What a Loop-Rich Enzyme Face Asks of an Antibody

The surface in question is a patchwork. At its center, a proline-rich loop carries an acidic residue. To one side lies a pocket lined with phenylalanines and edged with arginines, and to the other a polar loop with another acid. The protein is a catechol 2,3-dioxygenase-like lactoylglutathione lyase family enzyme from Bacteria, and the binder is an antibody Fv. VH covers the polar loop and much of the center, while VL fills the greasy pocket.

Target sequence: MLKKLMFVTIYVSDQDRALAFYTEKLGLEKVADNPGPDGRFLTVAASDRSVQIVLWPGDPGQGPVGVAPGPVFIESDDLRKEFDVLRSRGVRFVEPEPLDYAFGVRATALDPDGNRIELRQPKRG

Starting Fv, VH then VL: VH: QVQLQQPGSELVRPGASVKLSCKASGYTFTGLYMHWVKQRPGQGLEWIGNIQPYNGKTNYNEKFKRKATLTVDTSSNTAYMELSSLTSEDSAVYFCTVAQRKYWGQGTSVTVSS VL: DVVMTQTPLSLPVSLGDQASISCRSSQSIVDGFGYDSLHWYLQKPGQSPKLLIYKADFRESGVPDRFSGSGSGTDFTLKISRVEAEDLGVYFCSQGLVVPVTFGGGTKLEIK

Modelled complex:
Amino acid sequence: MLKKLMFVTIYVSDQDRALAFYTEKLGLEKVADNPGPDGRFLTVAASDRSVQIVLWPGDPGQGPVGVAPGPVFIESDDLRKEFDVLRSRGVRFVEPEPLDYAFGVRATALDPDGNRIELRQPKRG
Amino acid sequence: QVQLQQPGSELVRPGASVKLSCKASGYTFTGLYMHWVKQRPGQGLEWIGNIQPYNGKTNYNEKFKRKATLTVDTSSNTAYMELSSLTSEDSAVYFCTVAQRKYWGQGTSVTVSS
Amino acid sequence: DVVMTQTPLSLPVSLGDQASISCRSSQSIVDGFGYDSLHWYLQKPGQSPKLLIYKADFRESGVPDRFSGSGSGTDFTLKISRVEAEDLGVYFCSQGLVVPVTFGGGTKLEIK
């Protein structure tokens, strides 16, 4: 089933300025900070770490630009089953079937406006 | 719609410098890294480096670190690459590209002629 | 540097054939989201590269569904199910995880 949000992406023009706001003003914790040619993989979370906020370069307050990650990532406990259920309800997907990837199983749903909703089944320990 | 405008060609002499421009529109200029890519005739693509427009910080391919200098002018939404000490090896098409290299300029053909 | 190795270098085809191009990275290019940071481009003579497939298997908007990408970790494939005349040109793969960004050497898709 779809169980919880994993990531929410906020698009920012200045990742350092955003990091300072979310940590120093809002009191969130930095969780990940990995360099890359298009931006840092930079996340913050509240102390329970139930959801990570991704601070990604882009148009502030807007959706993704280019091939930037989608704004919403949702965890499923059985994505292959959930994929079939959602398709029977008329949900469109980018992929013809869920795909194995490094962190488990993934699929990309599309809302009626074409916004990407990233579905993930994490590997079990 | 995202557009990157580059001049079509530059003819330069060996030992000189040239400053190539890339004028951006259709997105928030300070929000995305600007990249530069070299392509010699009949050859593949080489990444030169990138620049973060909001702070001017750069990453260079080590191969180009003493060849290229990347800058931006945020008041005109324009990125620049200066190539120094030009030789025939620098004759190539130079592209600017943004948004994880989805959008590309048309390229500037630089010819270094002795 | 991450080395991107493409094969073949030249791929002669007849129109309507299936085409398959391989790209191998010298190390894993999986990002923090778990996506493979592997992109495919088509470059036609006198033009800039055009993005076809991003993150190994996502088709870019406006790209025909006869193009598909697959693979993970270090081994990736671009397939064209039925080659058309507009598909001819040079194909490049690229990794976008690690500085410097690197490209495969290219595969020229051409008529037999």
């Amino acid at each position: 089933m779809l169980k919880k949000l994993m990531f929410v992406t906020i698009y920012v023009s200045d990742q350092d300025r955003a990091l300072a706001f979310y940590t120093e003003k809002l009191g969130l914790e930095k969780v990940a900070d990995n360099p890359g040619p298009d931006g840092r993989f930079l996340t913050v979370a509240a102390s329970d770490r139930s959801v990570q906020i991704v601070l990604w370069p882009g148009d502030p307050g807007q959706g993704p630009v280019g091939v930037a990650p989608g704004p919403v990532f949702i965890e499923s406990d059985d994505l292959r089953k959930e994929f079939d259920v959602l398709r029977s309800r008329g949900v469109r997907f980018v992929e013809p079937e869920p795909l194995d990837y490094a962190f488990g199983v993934r699929a990309t749903a599309l809302d009626p406006d074409g916004n990407r909703i990233e579905l993930r089944q994490p590997k079990r320990g | 719609q995202v557009q990157l405008q580059q001049p079509g060609s530059e003819l330069v002499r060996p030992g000189a410098s040239v400053k190539l421009s890339c004028k951006a529109s259709g997105y928030t200029f300070t929000g995305l890294y600007m990249h530069w890519v070299k392509q010699r005739p009949g050859q593949g693509l080489e990444w030169i480096g990138n620049i973060q427009p909001y702070n001017g910080k750069t990453n260079y391919n080590e191969k180009f670190k003493r060849k290229a200098t990347l800058t931006v002018d945020t008041s005109s939404n324009t990125a620049y690459m200066e190539l120094s000490s030009l030789t025939s090896e620098d004759s190539a098409v130079y592209f600017c590209t943004v948004a994880q290299r989805k959008y590309w300029g048309q390229g500037t053909s630089v010819t270094v002629s002795s | 540097d991450v080395v991107m190795t493409q094969t073949p270098l030249s791929l002669p085809v007849s129109l309507g054939d299936q085409a398959s191009i391989s790209c191998r990275s010298s190390q894993s290019i999986v990002d923090g989201f778990g996506y493979d940071s592997l992109h495919w481009y088509l470059q036609k003579p006198g033009q800039s590269p055009k993005l076809l497939i991003y993150k190994a298997d996502f088709r870019e908007s406006g790209v025909p569904d006869r193009f598909s990408g697959s693979g993970s970790g270090t081994d990736f494939t671009l397939k064209i199910s039925r080659v058309e005349a507009e598909d001819l040109g040079v194909y490049f793969c690229s990794q976008g995880l690690v500085v410097p960004v690197t490209f495969g050497g290219g595969t020229k898709l051409e008529i037999k």

Residues are numbered sequentially along each chain. All the structures and binding effects described here are computed estimates, and only experiments could confirm them.

In the starting model, VH Tyr33 and His35 sit on target Pro37 and Asp38, VH Arg101 forms a salt bridge with Asp38, and the side chain of VH Gln100 hydrogen-bonds to the backbone of Val67 and Ala68. VL Phe33 fills the pocket formed by Phe7, Phe41, Val54, Pro69 and Phe73. This design is the first template.

The first variant combines VH Tyr33Asn, VL Phe33Ala and VL Asp57Lys. In the template, VH Tyr33 lies against Pro37, Asp38, Gly39 and Pro57, VL Phe33 occupies the pocket, and VL Asp57 pairs with target Arg106. The variant is predicted to be strongly deleterious, so the template stays. Its modelled pose is too uncertain to read new contacts from. A plausible reason is the loss of two aromatic side chains together with a lysine placed near an arginine, but the three effects cannot be separated.

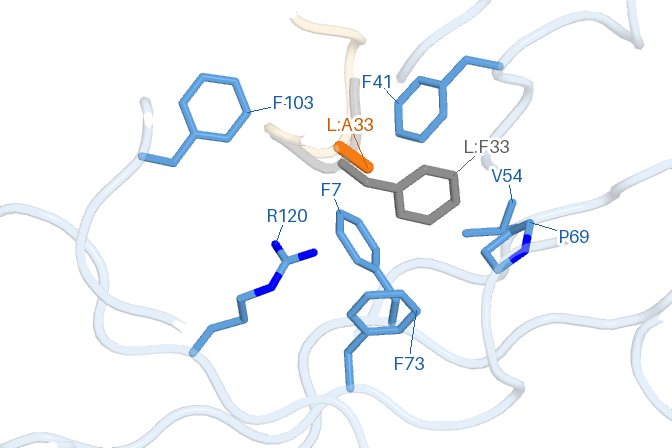
VL Phe33Ala laid onto the earlier design's pose, with the old side chain gray, the new one orange and target residues Phe7, Phe41, Val54, Pro69, Phe73, Phe103 and Arg120 blue. Dashes in these pictures mark polar contacts in a single prediction; the discussion ignores those that don't recur across predictions.

Another variant pairs VH Tyr54Val with VL Gly34Glu. VH Tyr54 rests on target Ser13 and Asp14, and VL Gly34 makes only slight contact with Tyr101, Ala102 and Phe103. By the model, this pair is more likely to bind, and it becomes the template. Val54 keeps its contact with Asp14, while Glu34 reaches Phe103 and forms a salt bridge with Arg120. That new charge pairing may account for some of the gain, though the two changes were not tested apart.

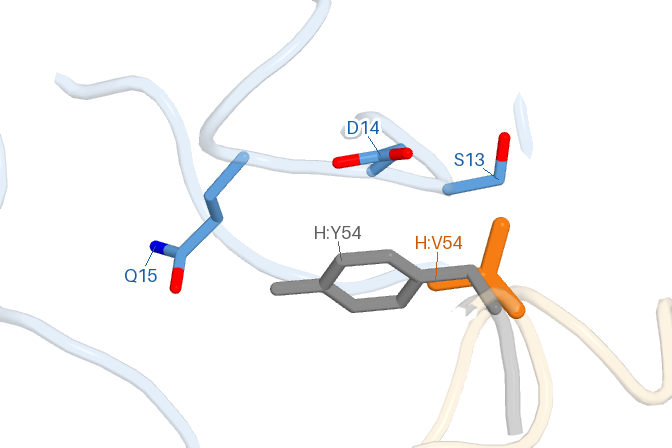
VH Tyr54Val beside target residues Ser13, Asp14 and Gln15.

VH Thr28Ser is a small change at the polar loop. The threonine side chain hydrogen-bonds to Asp59 and touches Pro60. The variant is predicted to be neutral, and the template is kept. Ser28 still meets Asp59, now through a backbone hydrogen bond, but gives up the contact with Pro60. Serine is close to threonine in size and polarity, which probably explains the small effect.

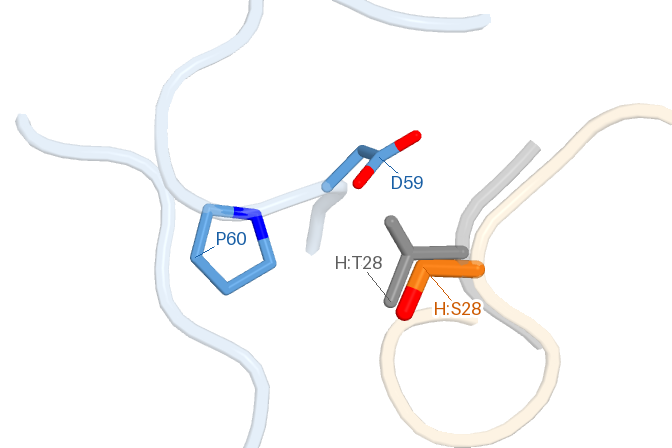
VH Thr28Ser beside target residues Asp59 and Pro60.

The following variant carries VH His35Arg, VL Phe33Met and VL Gly96Ile. VH His35 packs against Pro37 and hydrogen-bonds to its backbone and to Asp38. VL Phe33 fills the hydrophobic pocket, and VL Gly96 sits lightly near Pro37 and Asp38. The prediction is strongly deleterious, and the template does not change. Once again the pose is not reliable enough to show what the new residues touch. Several well-packed positions change size at once, so crowding or poor filling is possible, but no single change can be blamed.

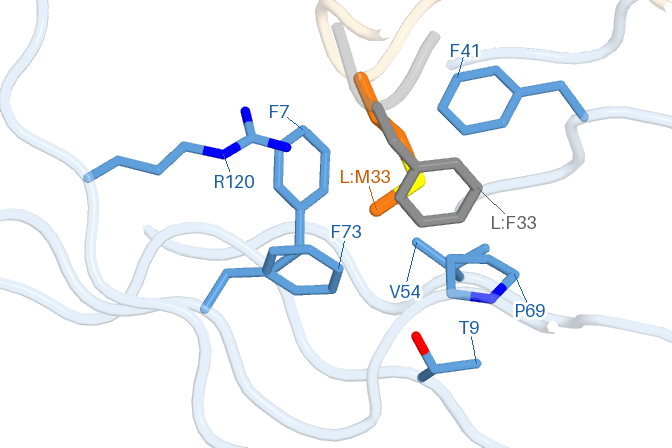
VL Phe33Met beside target residues Phe7, Thr9, Phe41, Val54, Pro69, Phe73 and Arg120.

Next come VH Val54Tyr, VH Gln100Tyr and VL Glu34Gly, two of which restore starting residues. In the template, Val54 touches Asp14, Gln100 hydrogen-bonds to the backbone of Val67 and Ala68, and Glu34 pairs with Arg120. The model rates this variant much less likely to bind, so it is set aside. Tyr54 does gain a hydrogen bond to Arg17, and Tyr100 reaches Trp56 and the backbone of Pro57. However, the Gln100 hydrogen bonds and the Glu34 salt bridge are gone. Losing those polar links may outweigh the new ones, though the shares of the three changes remain unknown.

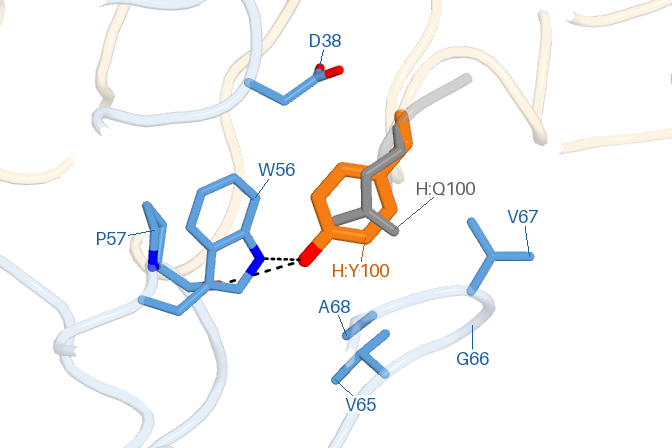
VH Gln100Tyr beside target residues Asp38, Trp56, Pro57, Val65, Gly66, Val67 and Ala68.

VH Tyr27Lys is made alone. Tyr27 lies at the edge of the interface, just grazing Asp59. The change is predicted to be beneficial, and Lys27 enters the template. The lysine itself makes only light contact with Gln62. Around it, Thr30 and Gly31 gain hydrogen bonds to Asp59, while Thr28 loses its side-chain bond there. A positive charge near an acidic residue is a reasonable explanation, although no direct salt bridge appears.

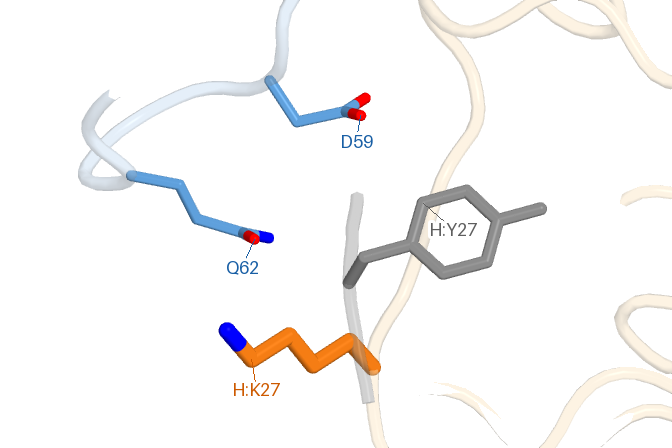
VH Tyr27Lys beside target residues Asp59 and Gln62.

Three changes are then combined: VH Leu32Trp, VL Leu97Arg and VL Val101Ile. Leu32 packs on Val65, VL Leu97 skims Pro35, Gly36 and Pro37, and VL Val101 sits on Pro37. This variant is predicted to be strongly deleterious, and the template holds. Trp32 adds contact with Gly58, Arg97 hydrogen-bonds to the backbone of Pro35, and Ile101 stays on Pro37. Meanwhile, the backbone hydrogen bonds from VH Thr30 and Gly31 to Asp59 disappear, and His35 no longer packs on Pro37. The bulk of tryptophan may disturb its neighbors, but the combination leaves that unproven.

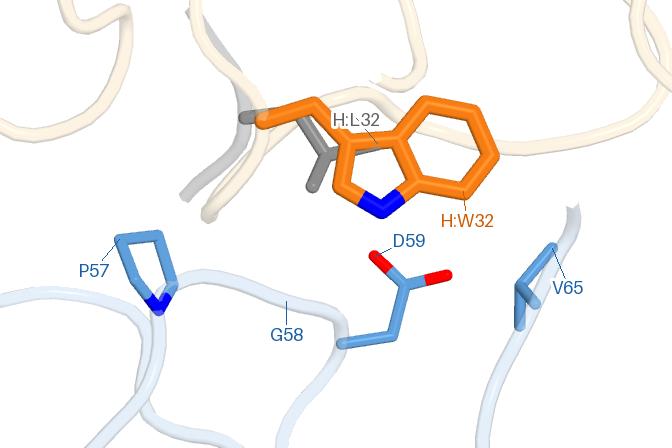
VH Leu32Trp beside target residues Pro57, Gly58, Asp59 and Val65.

VL Leu97Phe tests the same light-chain position by itself. Leu97 only brushes the Pro35 to Pro37 stretch. The result is predicted to be neutral, with no change of template. Phe97 brushes the same three residues, and VL Tyr54 loses a hydrogen bond to Arg116. Both side chains are hydrophobic and lie at the margin, so a small effect is unsurprising.

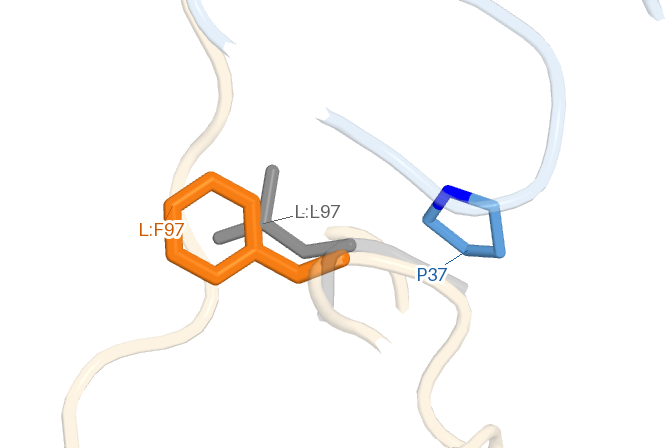
VL Leu97Phe beside target residue Pro37.

VH Tyr33Thr returns to the central loop, where Tyr33 packs on Asp38 and Gly39. Alone, this change is predicted to be deleterious, and Tyr33 remains. Thr33 scarcely reaches Pro37 and Asp38. Two hydrogen bonds elsewhere also vanish: VH Gln52 to the backbone of Ser13, and VL Tyr54 to Arg116. Threonine is much smaller than tyrosine and lacks its ring, which likely leaves this spot underfilled.

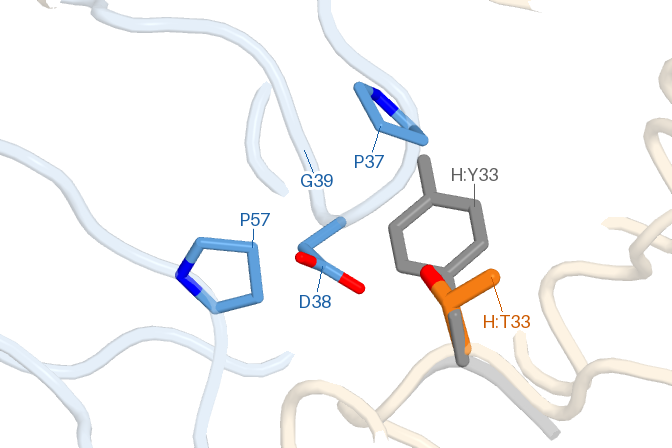
VH Tyr33Thr beside target residues Pro37, Asp38, Gly39 and Pro57.

A further variant joins VH His35Gln, VH Arg101Lys and VL Tyr54Leu. His35 packs on Pro37 and hydrogen-bonds to Asp38, Arg101 pairs with Asp38, and VL Tyr54 packs on Val67 and hydrogen-bonds to Arg116. The model makes the trio much less likely to bind, and the template is unchanged. Yet Gln35 keeps its bond to Asp38, Lys101 keeps the salt bridge, and Leu54 keeps Val67. What goes missing is the packing on Pro37 and the bond to Arg116. Those losses seem modest beside the size of the predicted drop, which the contacts do not fully explain.

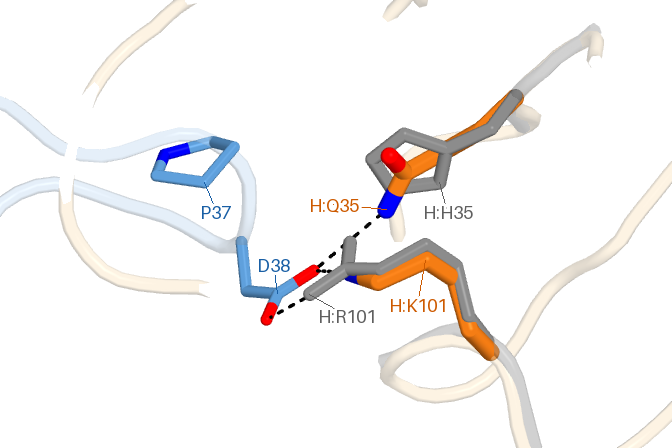
VH His35Gln and Arg101Lys beside target residues Pro37 and Asp38.

VH Thr30Asp and VL Phe58His are tried together. Thr30 hydrogen-bonds to Asp59 through both backbone and side chain, and VL Phe58 packs on Arg106. The pair is predicted to be neutral, so neither change is adopted here. Asp30 retains only the backbone bond, and His58 trades packing for a hydrogen bond to Arg106. An acid facing Asp59 could be a cost that something else offsets, but this variant cannot show it.

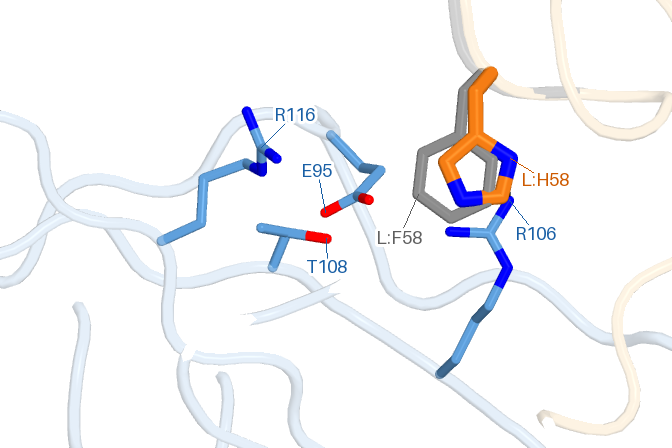
VL Phe58His beside target residues Glu95, Arg106, Thr108 and Arg116.

VL Phe58His appears again, now with VH Thr28Arg and VH Ala99Gly. Thr28 has a backbone hydrogen bond to Gln62, Ala99 packs on Val65, and VL Phe58 lies on Arg106. This combination is predicted to be beneficial and becomes the template. Arg28 keeps the backbone bond, packs on Asp59 and adds a side-chain hydrogen bond to the backbone of Pro60. His58 both packs on and hydrogen-bonds to Arg106, while Gly99 touches its surroundings only lightly. Arginine's positive charge and reach suit the acidic loop, a likely but not isolated source of the gain.

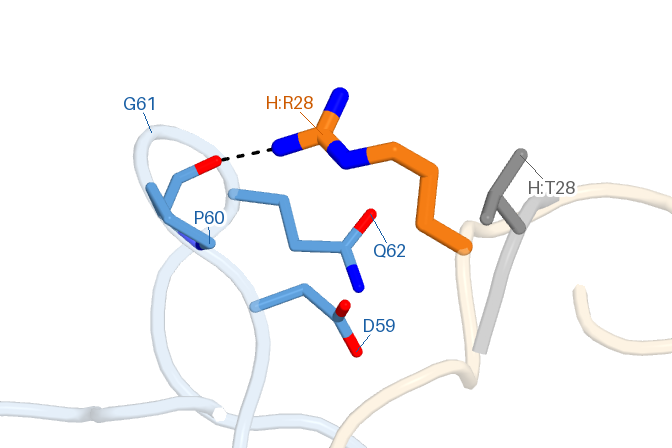
VH Thr28Arg beside target residues Asp59, Pro60, Gly61 and Gln62.

VH His35Arg is now made alone. His35 packs on Pro37 and hydrogen-bonds to Asp38. The variant is predicted to be strongly deleterious, and His35 stays. Arg35 does form a salt bridge with Asp38, but the packing on Pro37 is lost, as are the Gln100 hydrogen bonds to Val67 and Ala68 and the Arg28 packing on Asp59. The larger side chain probably upsets a tightly filled region, at a cost the extra charge pairing does not repay.

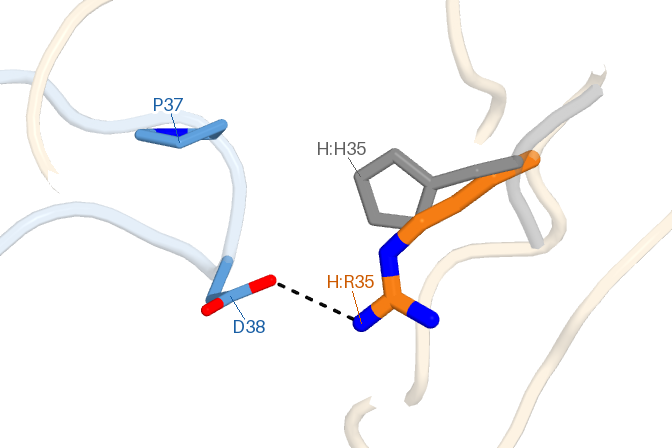
VH His35Arg beside target residues Pro37 and Asp38.

VH Tyr33Met is paired with VL Gly32Ile. Tyr33 packs on Asp38 and Gly39, and VL Gly32 lies lightly against Phe7 and Phe41. The model finds this variant much less likely to bind, and the template stands. Met33 keeps Asp38 but not Gly39, and Ile32 packs on Phe41. VH Arg28 loses its packing on Asp59, and VH Tyr103 its packing on Gly66. Methionine lacks the aromatic ring of tyrosine, which may matter, but the share due to Ile32 is unknown.

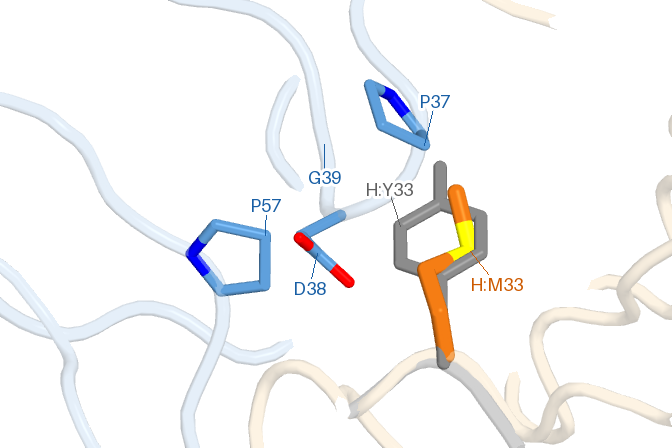
VH Tyr33Met beside target residues Pro37, Asp38, Gly39 and Pro57.

The best design overall is therefore the template that gained VH Thr28Arg, VH Ala99Gly and VL Phe58His, on top of VH Tyr27Lys, VH Tyr54Val and VL Gly34Glu. Its predicted improvement over the start is large. In its computed interface, VL Glu34 still packs on Phe103, though the salt bridge with Arg120 no longer appears.

Best design, VH then VL: VH: QVQLQQPGSELVRPGASVKLSCKASGKRFTGLYMHWVKQRPGQGLEWIGNIQPVNGKTNYNEKFKRKATLTVDTSSNTAYMELSSLTSEDSAVYFCTVGQRKYWGQGTSVTVSS VL: DVVMTQTPLSLPVSLGDQASISCRSSQSIVDGFEYDSLHWYLQKPGQSPKLLIYKADHRESGVPDRFSGSGSGTDFTLKISRVEAEDLGVYFCSQGLVVPVTFGGGTKLEIK

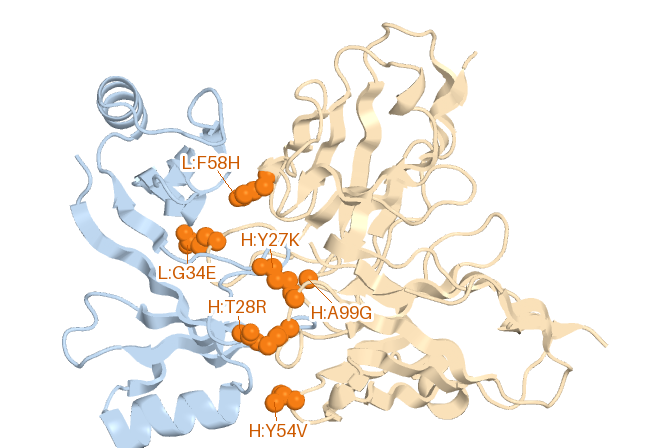
The whole complex, with the target pale blue, the binder pale orange and the side chains that differ from the start shown as orange spheres.

For this target, the predictions favor a firm center. VH position 33 wants tyrosine: threonine alone is predicted to be worse, and asparagine and methionine each appear in much weaker combinations. VH position 35 wants histidine, since arginine alone is strongly unfavorable despite its salt bridge with Asp38. A positive side chain at VH 101 suits Asp38, and Gln100 is worth keeping for its hydrogen bonds, though its replacement was tested only alongside other changes.

At the polar loop around Asp59, positive side chains look favorable. Lysine at VH 27 is supported on its own; arginine at VH 28 is supported only in combination, while serine there is neutral. On the light chain, the phenylalanine pocket appears to want the aromatic ring of Phe33, with the caution that alanine and methionine were both tried in company. Near the target's arginines, acidic Asp57 and Glu34 and polar His58 are sensible choices, again without isolated proof. VL position 97, at the margin, tolerates leucine or phenylalanine. The main things to avoid are shrinking the central tyrosine, forcing a larger charged residue into position 35, and trading established packing or hydrogen bonds for a single new contact.